# Side-chain swaps in an antibody Fv modelled against a bacterial PIN domain

The target was a bacterial PIN domain-containing protein, of which the sequence used here may represent a single domain. The binder was an antibody Fv of 220 residues.

Target sequence: MPGSVSGPAVLDASAVLAWLRAEPGAEVVETYLDAAVLSAVNLSEVYQKLAQRGVDADRTLRQLRTLGIRAEPVTAADAVTAATLWPATRAAGLSLGDRCCLALATRLDGPAITADTAWTALDVGVTVVPIR

Starting heavy and light chains: VH: EVQLQESGPSLVKPSQTLSLTCSVTGDSVLGRHWSWIRKFPGNKLEYMGYITMLGNTVYHPSLKSRISITRDTSKNQYYLQLNSVTTEDTATYYCASRSGKVWGAGTTVTVSS VL: DIVLTQSPATLSVTPGDSVSLSCRASQSIDFYLHWYQQKSHESPRLLIKYATQSISGIPSRFSGSGSGTDFTLSINSVETEDFGMYFCQQAPQRIRTFGGGTKLEIK

The two are predicted to dock like this:
């Protein structure tokens, strides 16, 4: 939230793509761009989705970094955290990539920003901000 | 340092197409979302629309039938095209980054016979 | 449609005065409000983003407050270079809108 102090916002791939494509909710993502982070797994998902549409994904990701969005590696601890999230997230169908996003948000003590409203109903130990 | 410069005609006849160019230096035209904004006589500002880093466009509903925002990566420029202009389109036109942190100097366009 | 109403339309002050400019939204926009300054013959300049956030390079005498529907731009100890137009802009929509402006002029 603008005007409050918290850890960096962690964007999932759906939030990044919504902003890049001017989808509904892009304006919520805009509020976090100055200090946002992206798990390396979600970076892979963004790259894949861009490349599938013939977009220069390397350039796009470089420009996101120039805007202040940085990638964070998946640590072994993050991988374990992502595994422990499976019981709370399995019924909603969250992928490993989704759980890695949540694991990073846990480690950085920041909110997870997503276009997937299913996350808001889950007891996952971090603040989830749906963009729409 | 990112700089923006508008160029194009200062006078356009009614029913014609207004075409403006924004030249981007110090950054790639692919590096940001870019907007067109205009200021009417009487100090009224209107956000006309923007183009994303990927080339998607969002337009003001009242302009949607006659506006086009495009870009050319080889020239590092983006463009405004406004069809079927009337005297009500007389304004100062600005290019700007979507964030509002970088603006061109503006170019005044008069629509008259 | 979100309508922004700025008041007063004109504010006449002496350099050194402290002033507040009002922007009111027709419906709640949470913190999605930006403030711009436009001096004669210049392009707009972003002063405050998201109601309260400072912008690098903008003098600290400019500050923003408010949320929901009522927003204030404060200028502590107005300087001669501060005279000009001030606009608020709503930002929760992809196509933004501006208020009608407040003219800050020398008394």
């Amino acid at each position: 939230m603008p005007g409050s102090v918290s850890g960096p916002a962690v964007l999932d791939a759906s939030a990044v793509l919504a902003w890049l494509r001017a989808e509904p909710g892009a304006e919520v993502v805009e509020t976090y761009l100055d200090a946002a982070v992206l798990s390396a797994v979600n970076l892979s998902e963004v790259y894949q989705k861009l490349a599938q549409r013939g977009v220069d994904a390397d350039r796009t990701l470089r420009q996101l970094r120039t805007l202040g969005i940085r990638a964070e590696p998946v640590t072994a601890a993050d991988a374990v955290t992502a595994a422990t999230l499976w019981p709370a997230t399995r019924a909603a169908g969250l992928s490993l990539g989704d759980r890695c996003c949540l694991a990073l948000a846990t480690r950085l003590d920041g909110p997870a920003i997503t276009a997937d409203t299913a996350w808001t109903a889950l007891d996952v130990g971090v603040t989830v901000v749906p963009i729409r | 340092e990112v700089q923006l410069q508008e160029s194009g005609p200062s006078l356009v006849k009614p029913s014609q197409t207004l075409s403006l160019t924004c030249s981007v230096t110090g950054d790639s035209v692919l590096g940001r979302h870019w907007s067109w904004i205009r200021k009417f006589p009487g100090n009224k500002l209107e956000y006309m629309g923007y183009i994303t880093m990927l080339g998607n466009t969002v337009y003001h509903p009242s302009l949607k039938s006659r506006i086009s925002i495009t870009r050319d990566t080889s020239k590092n420029q983006y463009y405004l095209q406004l069809n079927s202009v009337t005297t009500e389109d007389t304004a100062t036109y600005y290019c700007a980054s979507r964030s509002g942190k970088v603006w061109g100097a503006g170019t005044t366009v008069t629509v008259s016979s | 449609d979100i309508v922004l109403t700025q008041s007063p339309a004109t504010l006449s002050v002496t350099p050194g005065d402290s002033v507040s400019l009002s922007c009111r939204a027709s419906q709640s926009i949470d913190f999605y409000l930006h403030w711009y300054q436009q001096k004669s013959h210049e392009s707009p300049r972003l002063l405050i983003k998201y109601a309260t956030q400072s912008i690098s390079g903008i003098p600290s005498r400019f500050s923003g407050s408010g949320s929901g529907t009522d927003f204030t731009l404060s200028i502590n100890s107005v300087e001669t270079e501060d005279f000009g137009m001030y606009f608020c802009q709503q930002a929760p929509q992809r196509i933004r809108t501006f208020g009608g402006g407040t003219k800050l002029e020398i008394k």

The site was largely helical. It combined hydrophobic target residues (W19, L20, L50, V55, L64 and L67) with an acidic stretch (E27, E30 and D34) and a polar patch (R59 and Q63). In the starting model, the heavy chain's CDR-H2 lay against L20 and its neighbours, while basic residues from both chains met E30 and D34.

All structures and effects on binding were computed by structure prediction, and none was measured. Each mutant was compared with the parent, meaning the best design up to that point. Residues are numbered sequentially along each chain, not by an antibody scheme. Those labelled heavy or light belong to the binder, and their contact partners belong to the target.

## Heavy R98S and light R94H

Combining heavy R98S with light R94H was predicted to be strongly deleterious. Heavy R98, in CDR-H3, had packed against E30 and formed a salt bridge with it, whereas the short, neutral serine hardly reached that residue. In CDR-L3, light H94 preserved the hydrogen bond to the A22 backbone and lay against E23, but lacked the backbone hydrogen bond to E27. A new salt bridge from heavy K101 to D34 did not compensate. The lost pairing with E30 was a plausible cause, although the swaps were not separated.

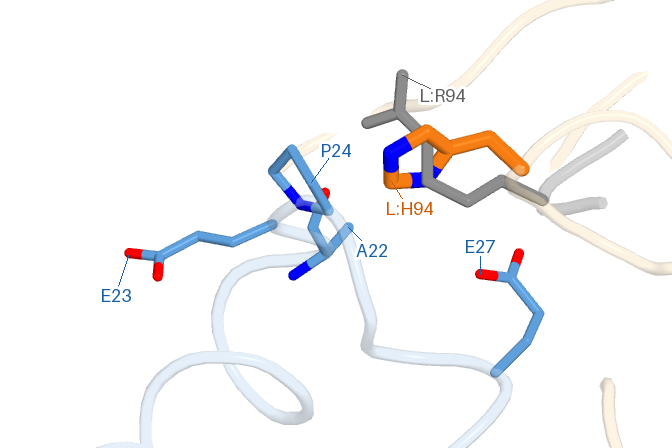
Light R94H beside target A22, E23, P24 and E27, with the old side chain in gray, the new one in orange and target residues in blue. The close-ups each come from a single predicted structure, whose polar contacts are dashed; the text follows the consensus of the predictions, so the two can differ.

## Heavy R98P and light P92I

The heavy R98P and light P92I mutant was a far poorer predicted binder. Proline at heavy 98 gave up the salt bridge and packing with E30, and may also have constrained the loop. Light 92, in CDR-L3, only grazed E27 as either proline or isoleucine. This mutant and the previous one both lacked heavy R98, suggesting that a long, positive side chain mattered opposite E30.

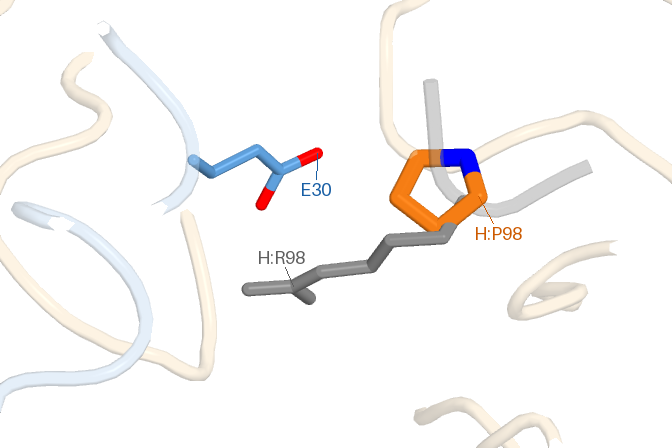
Heavy R98P shown with target E30.

## Heavy L54I/N56V

Heavy L54I/N56V outperformed the parent in silico and replaced it. Both positions lay in CDR-H2. Heavy I54 retained the leucine's contacts with L20 and L50 and also reached V55, while heavy V56 packed against R21 as the asparagine had. Elsewhere, heavy K101 paired with D34 and heavy T52 lost contact with A22. The branched, nonpolar side chains may have fitted this hydrophobic surface more closely, but neither swap could be credited alone.

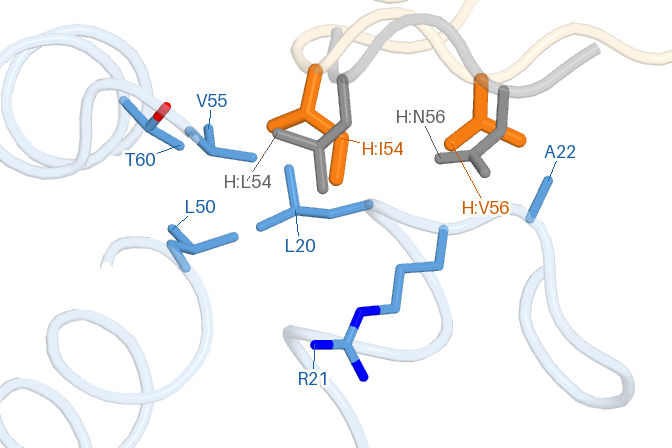
Heavy L54I/N56V among target L20, R21, A22, L50, V55 and T60.

## Heavy M53P and light P92H

For heavy M53P with light P92H, the predicted effect was strongly negative. Heavy M53 had extended from CDR-H2 across W19, L20, Q63 and L64, and proline retained only L20. Heavy I54 also lost L50, and light F31 lost M1. Since light 92 remained marginal to E27, the likelier explanation was that proline was too short to cover the surface occupied by methionine.

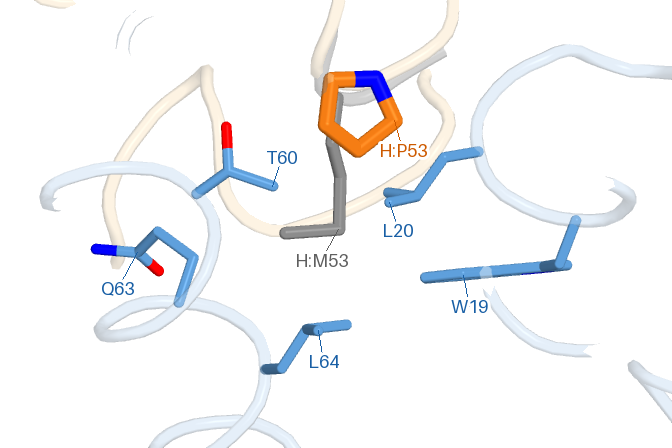
Heavy M53P with target W19, L20, T60, Q63 and L64.

## Heavy M53F and light F31M

Pairing heavy M53F with light F31M was predicted to be highly damaging. Heavy F53 kept the methionine's partners and added L67. In CDR-L1, however, light F31 had rested on M1 and P2, and its replacement found no stable contact. Either the loss of that aromatic packing or a poor fit of the rigid ring at heavy 53 could have been responsible.

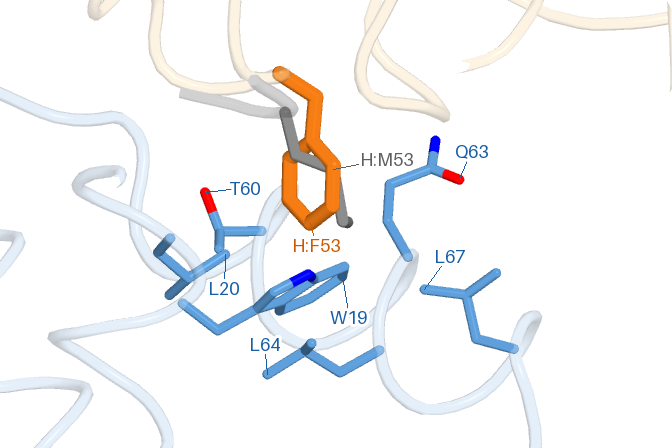
Heavy M53F with target W19, L20, T60, Q63, L64 and L67.

## Heavy Y50R/V58L

Heavy Y50R/V58L underperformed the parent in silico by a wide margin. In CDR-H2, heavy 50 exchanged tyrosine packing on A22 for a salt bridge with E27, and heavy 58 lost its faint contact with A22. Light R94 gained packing on E23 and P24, while the bridge from heavy K101 to D34 disappeared. An added charge pair therefore did not guarantee improvement, perhaps because arginine was costly to accommodate in place of an aromatic ring.

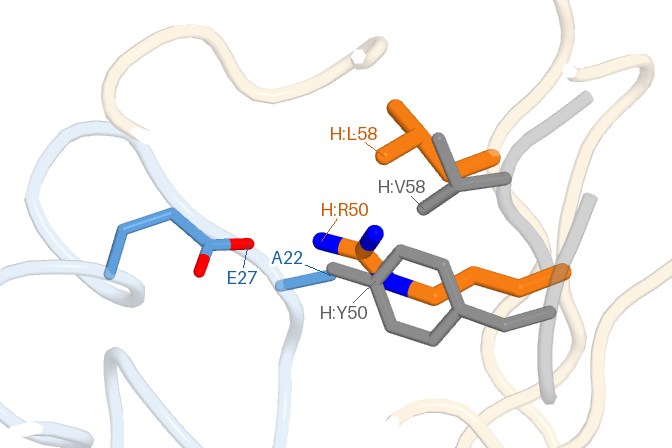
Heavy Y50R/V58L beside target A22 and E27.

## Heavy L30V/G31Y

The CDR-H1 mutant heavy L30V/G31Y was a poorer predicted binder. Heavy V30 still packed on R59 and gained a backbone hydrogen bond to Q63. Heavy Y31 lay against Q63 and T66, where glycine had only brushed Q63 and L67. Beyond these positions, heavy M53 gained a backbone hydrogen bond to Q63 but lost L64, heavy I54 lost L50, and heavy K101 lost D34. Heavy R71 also came close to the like-charged R59. The bulky tyrosine may have shifted the binder off its hydrophobic contacts.

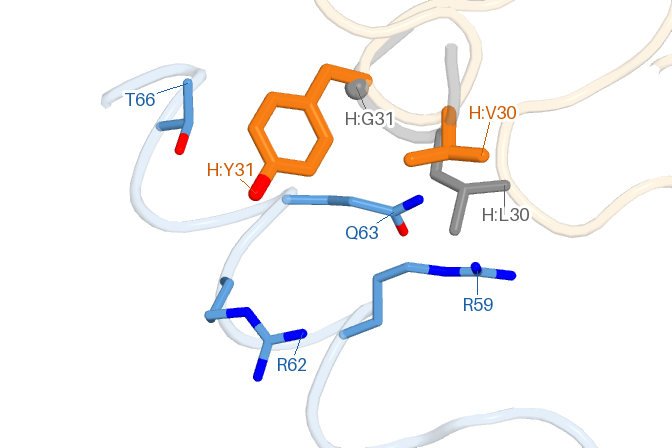
Heavy L30V/G31Y with target R59, R62, Q63 and T66.

## Heavy I54V

Heavy I54V was predicted to be neutral, and the parent was retained. The shorter valine kept L20 and V55 but no longer reached L50. Contact with L50 thus appeared dispensable when a branched aliphatic side chain still covered the rest of the patch.

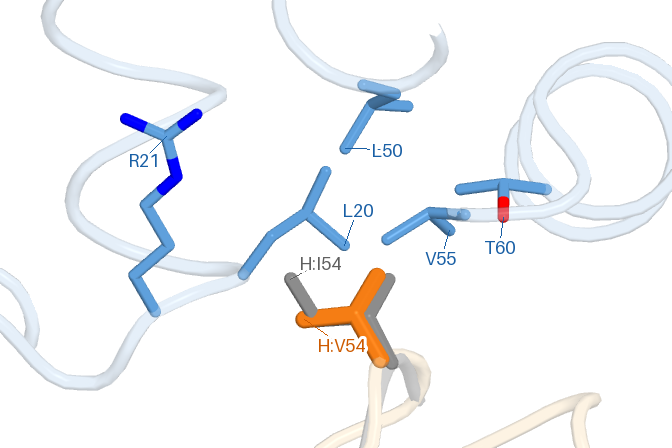
Heavy I54V among target L20, R21, L50, V55 and T60.

## Heavy H33I

The single swap heavy H33I was predicted to be severely deleterious. This CDR-H1 histidine had hydrogen-bonded to W19, including its backbone, and packed against W19 and L20. Isoleucine kept only the packing on W19. An aliphatic side chain cannot form hydrogen bonds, so it probably left polar groups on the target without a partner.

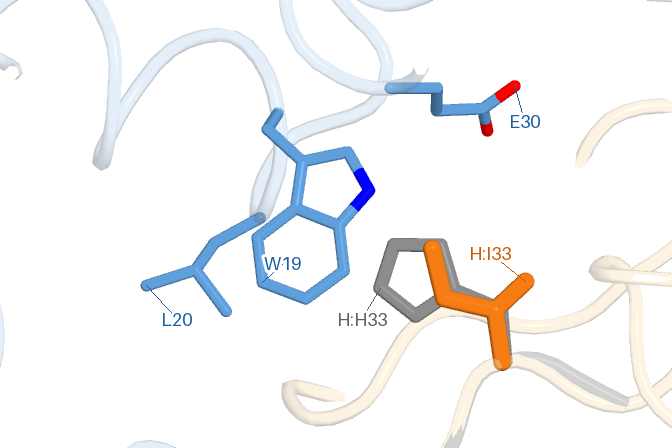
Heavy H33I with target W19, L20 and E30.

## Heavy L30T

Heavy L30T was predicted to be beneficial and was carried into the new parent. Threonine preserved the packing on R59 and added a hydrogen bond to Q63, and nearby heavy S28 also bonded to Q63. A small hydroxyl-bearing residue seemed to suit this polar patch better than leucine. The gain came despite loss of the salt bridge between heavy K101 and D34, suggesting that this pair was not essential.

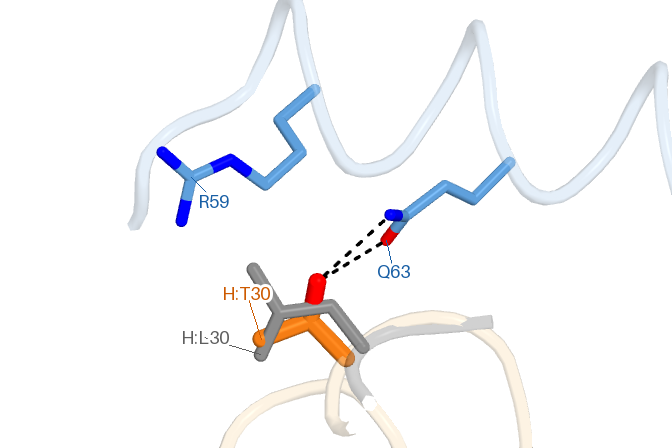
Heavy L30T beside target R59 and Q63.

## Heavy G31A and light K49Y

Together, heavy G31A and light K49Y had a negative predicted effect. Alanine packed against Q63, which glycine had scarcely contacted. At framework position light 49, the salt bridge with D34 gave way to a tyrosine hydrogen bond, and light F31 lost its packing on T31. The missing charge may have outweighed the new contact. However, both mutants that replaced heavy G31 fared worse, so a preference for glycine was also possible.

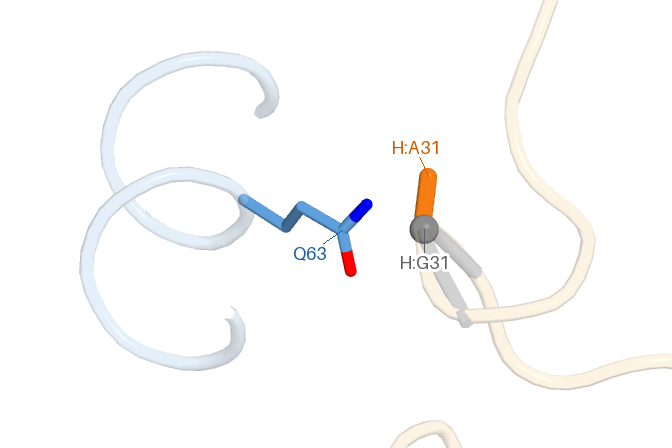
Heavy G31A shown with target Q63.

## Light Y32M/R94A

Light Y32M/R94A was a better predicted binder and became the parent. In CDR-L1, light M32 packed on both E27 and T31, where tyrosine had packed on T31 alone. Light A94 lacked the arginine's hydrogen bond to the A22 backbone, but bonded to E27 through its own backbone. Heavy R98 gained a salt bridge with E27, while heavy Y50 lost A22 and heavy I54 lost L50. Slimmer side chains may have let the acidic helix settle closer to heavy R98, though the contribution of each swap remained unresolved.

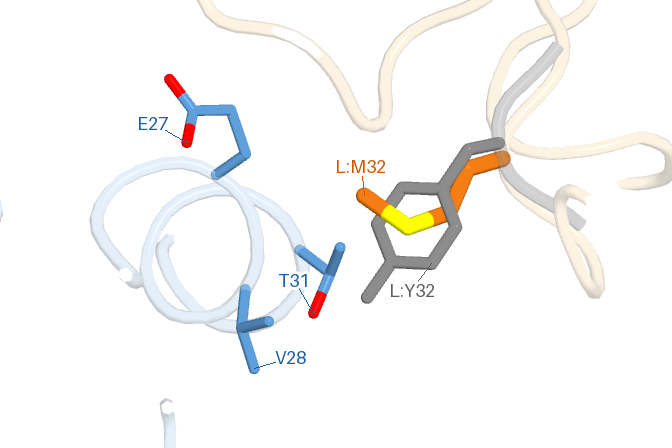
Light Y32M with target E27, V28 and T31.

## Heavy S28T/I54M

Relative to this parent, heavy S28T/I54M underperformed in silico. Heavy T28 maintained the hydrogen bond to Q63, and heavy M54 added L50 to the contacts with L20 and V55. Heavy T52, however, no longer packed on L20. These modest changes did not clearly explain the decline, but reaching L50 was evidently no assurance of a better result.

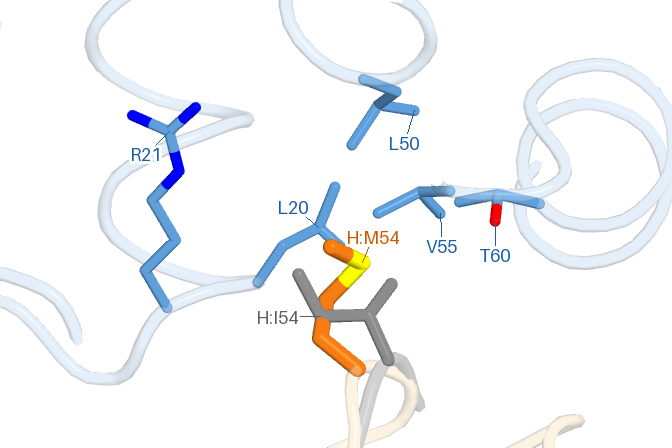
Heavy I54M among target L20, R21, L50, V55 and T60.

## Heavy I54F/K101Y

Heavy I54F/K101Y was predicted to be very damaging, and the mutant could not be placed on the target with confidence. In the parent, heavy I54 had packed on L20 and V55, while heavy K101 in CDR-H3 lay only at the fringe of D34. Phenylalanine may have been too large for the hydrophobic patch, but without a reliable structure neither swap could be singled out.

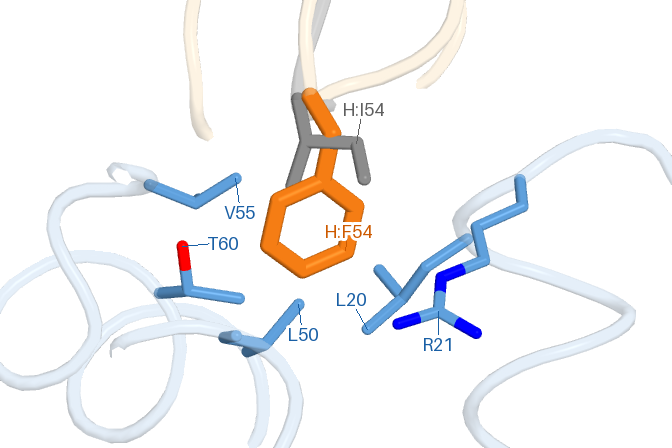
Heavy I54F, with the mutant overlaid on the parent's pose, among target L20, R21, L50, V55 and T60.

## Heavy H33L

Heavy H33L gave a poorer predicted binder. Like isoleucine before it, leucine packed on W19 but forfeited the histidine's hydrogen bonding. The decline was milder than with isoleucine, although the parents differed. Both swaps indicated that hydrophobic contact alone was insufficient at this position.

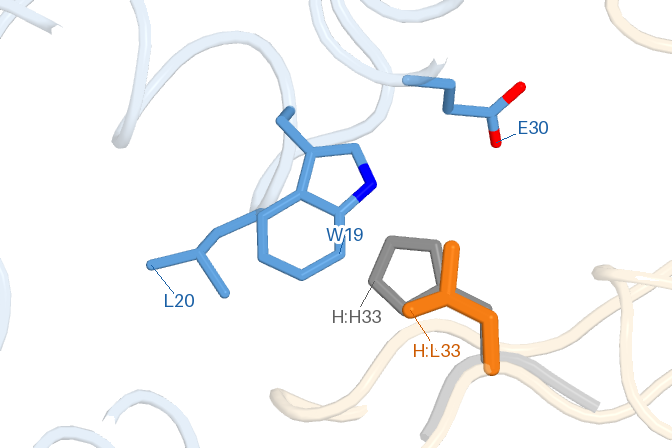
Heavy H33L with target W19, L20 and E30.

## Heavy T30Y

Heavy T30Y was predicted to be tolerated, with no clear gain, so threonine stayed. Tyrosine packed on R59 and hydrogen-bonded to it instead of Q63. Heavy S28 also lost its bond to Q63, whereas heavy H33 regained packing on L20 and heavy K101 paired again with D34. The position appeared to accept hydroxyl-bearing side chains of quite different sizes.

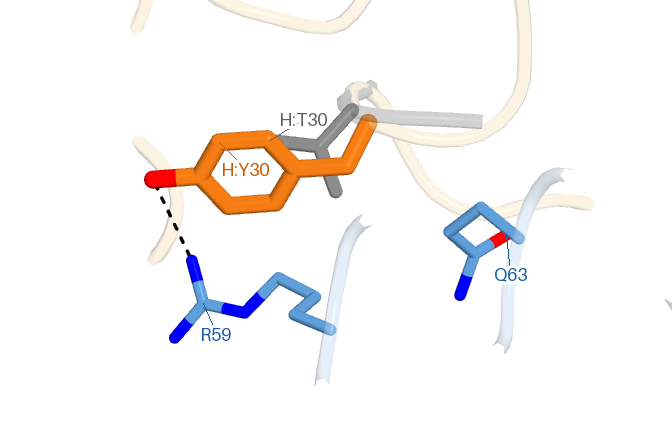
Heavy T30Y beside target R59 and Q63.

## The resulting design

The best design carried heavy L30T/L54I/N56V and light Y32M/R94A. It was a far better predicted binder than the starting Fv, and its interface was modelled with confidence.

Final heavy and light chains: VH: EVQLQESGPSLVKPSQTLSLTCSVTGDSVTGRHWSWIRKFPGNKLEYMGYITMIGVTVYHPSLKSRISITRDTSKNQYYLQLNSVTTEDTATYYCASRSGKVWGAGTTVTVSS VL: DIVLTQSPATLSVTPGDSVSLSCRASQSIDFMLHWYQQKSHESPRLLIKYATQSISGIPSRFSGSGSGTDFTLSINSVETEDFGMYFCQQAPQAIRTFGGGTKLEIK

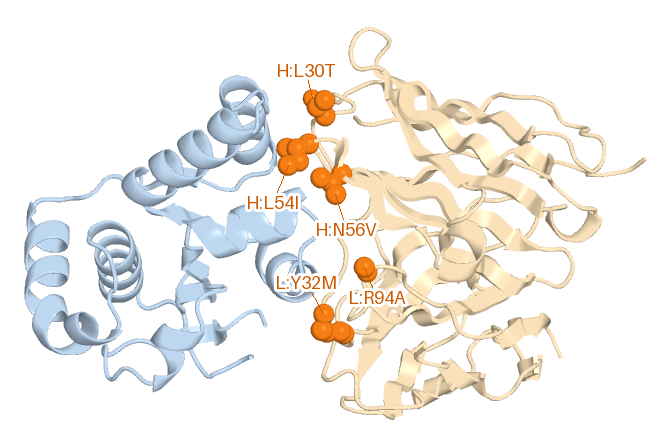
The whole final complex, with the target in pale blue, the binder in pale orange and side chains that differ from the start as orange spheres.

## What the predictions favored at this site

On the hydrophobic face, the predictions favored histidine at heavy 33, which both packed and hydrogen-bonded with W19. They also favored keeping the long, flexible heavy M53 across W19, L20, Q63, L64 and L67. A compact branched residue, isoleucine or valine, suited heavy 54 over L20 and V55, with heavy V56 alongside on R21. At the polar patch, heavy 30 did best with a hydroxyl able to bond to Q63 or R59.

Along the acidic stretch, the favored design kept heavy R98 opposite E27 and E30, light R96 opposite E30 and light K49 opposite D34. Light F31 and M32 supplied packing around T31, accompanied by a small residue at light 94.

The clearest change to avoid was an aliphatic residue at heavy 33. Mutants that removed heavy R98, M53, G31 or Y50, removed light F31 or K49, or placed methionine or phenylalanine at heavy 54 were also poorer predicted binders, though each carried a second swap. Overall, the predictions favored preserving the hydrogen bonds to W19 and the salt bridges to E30 over adding bulk to gain further contacts.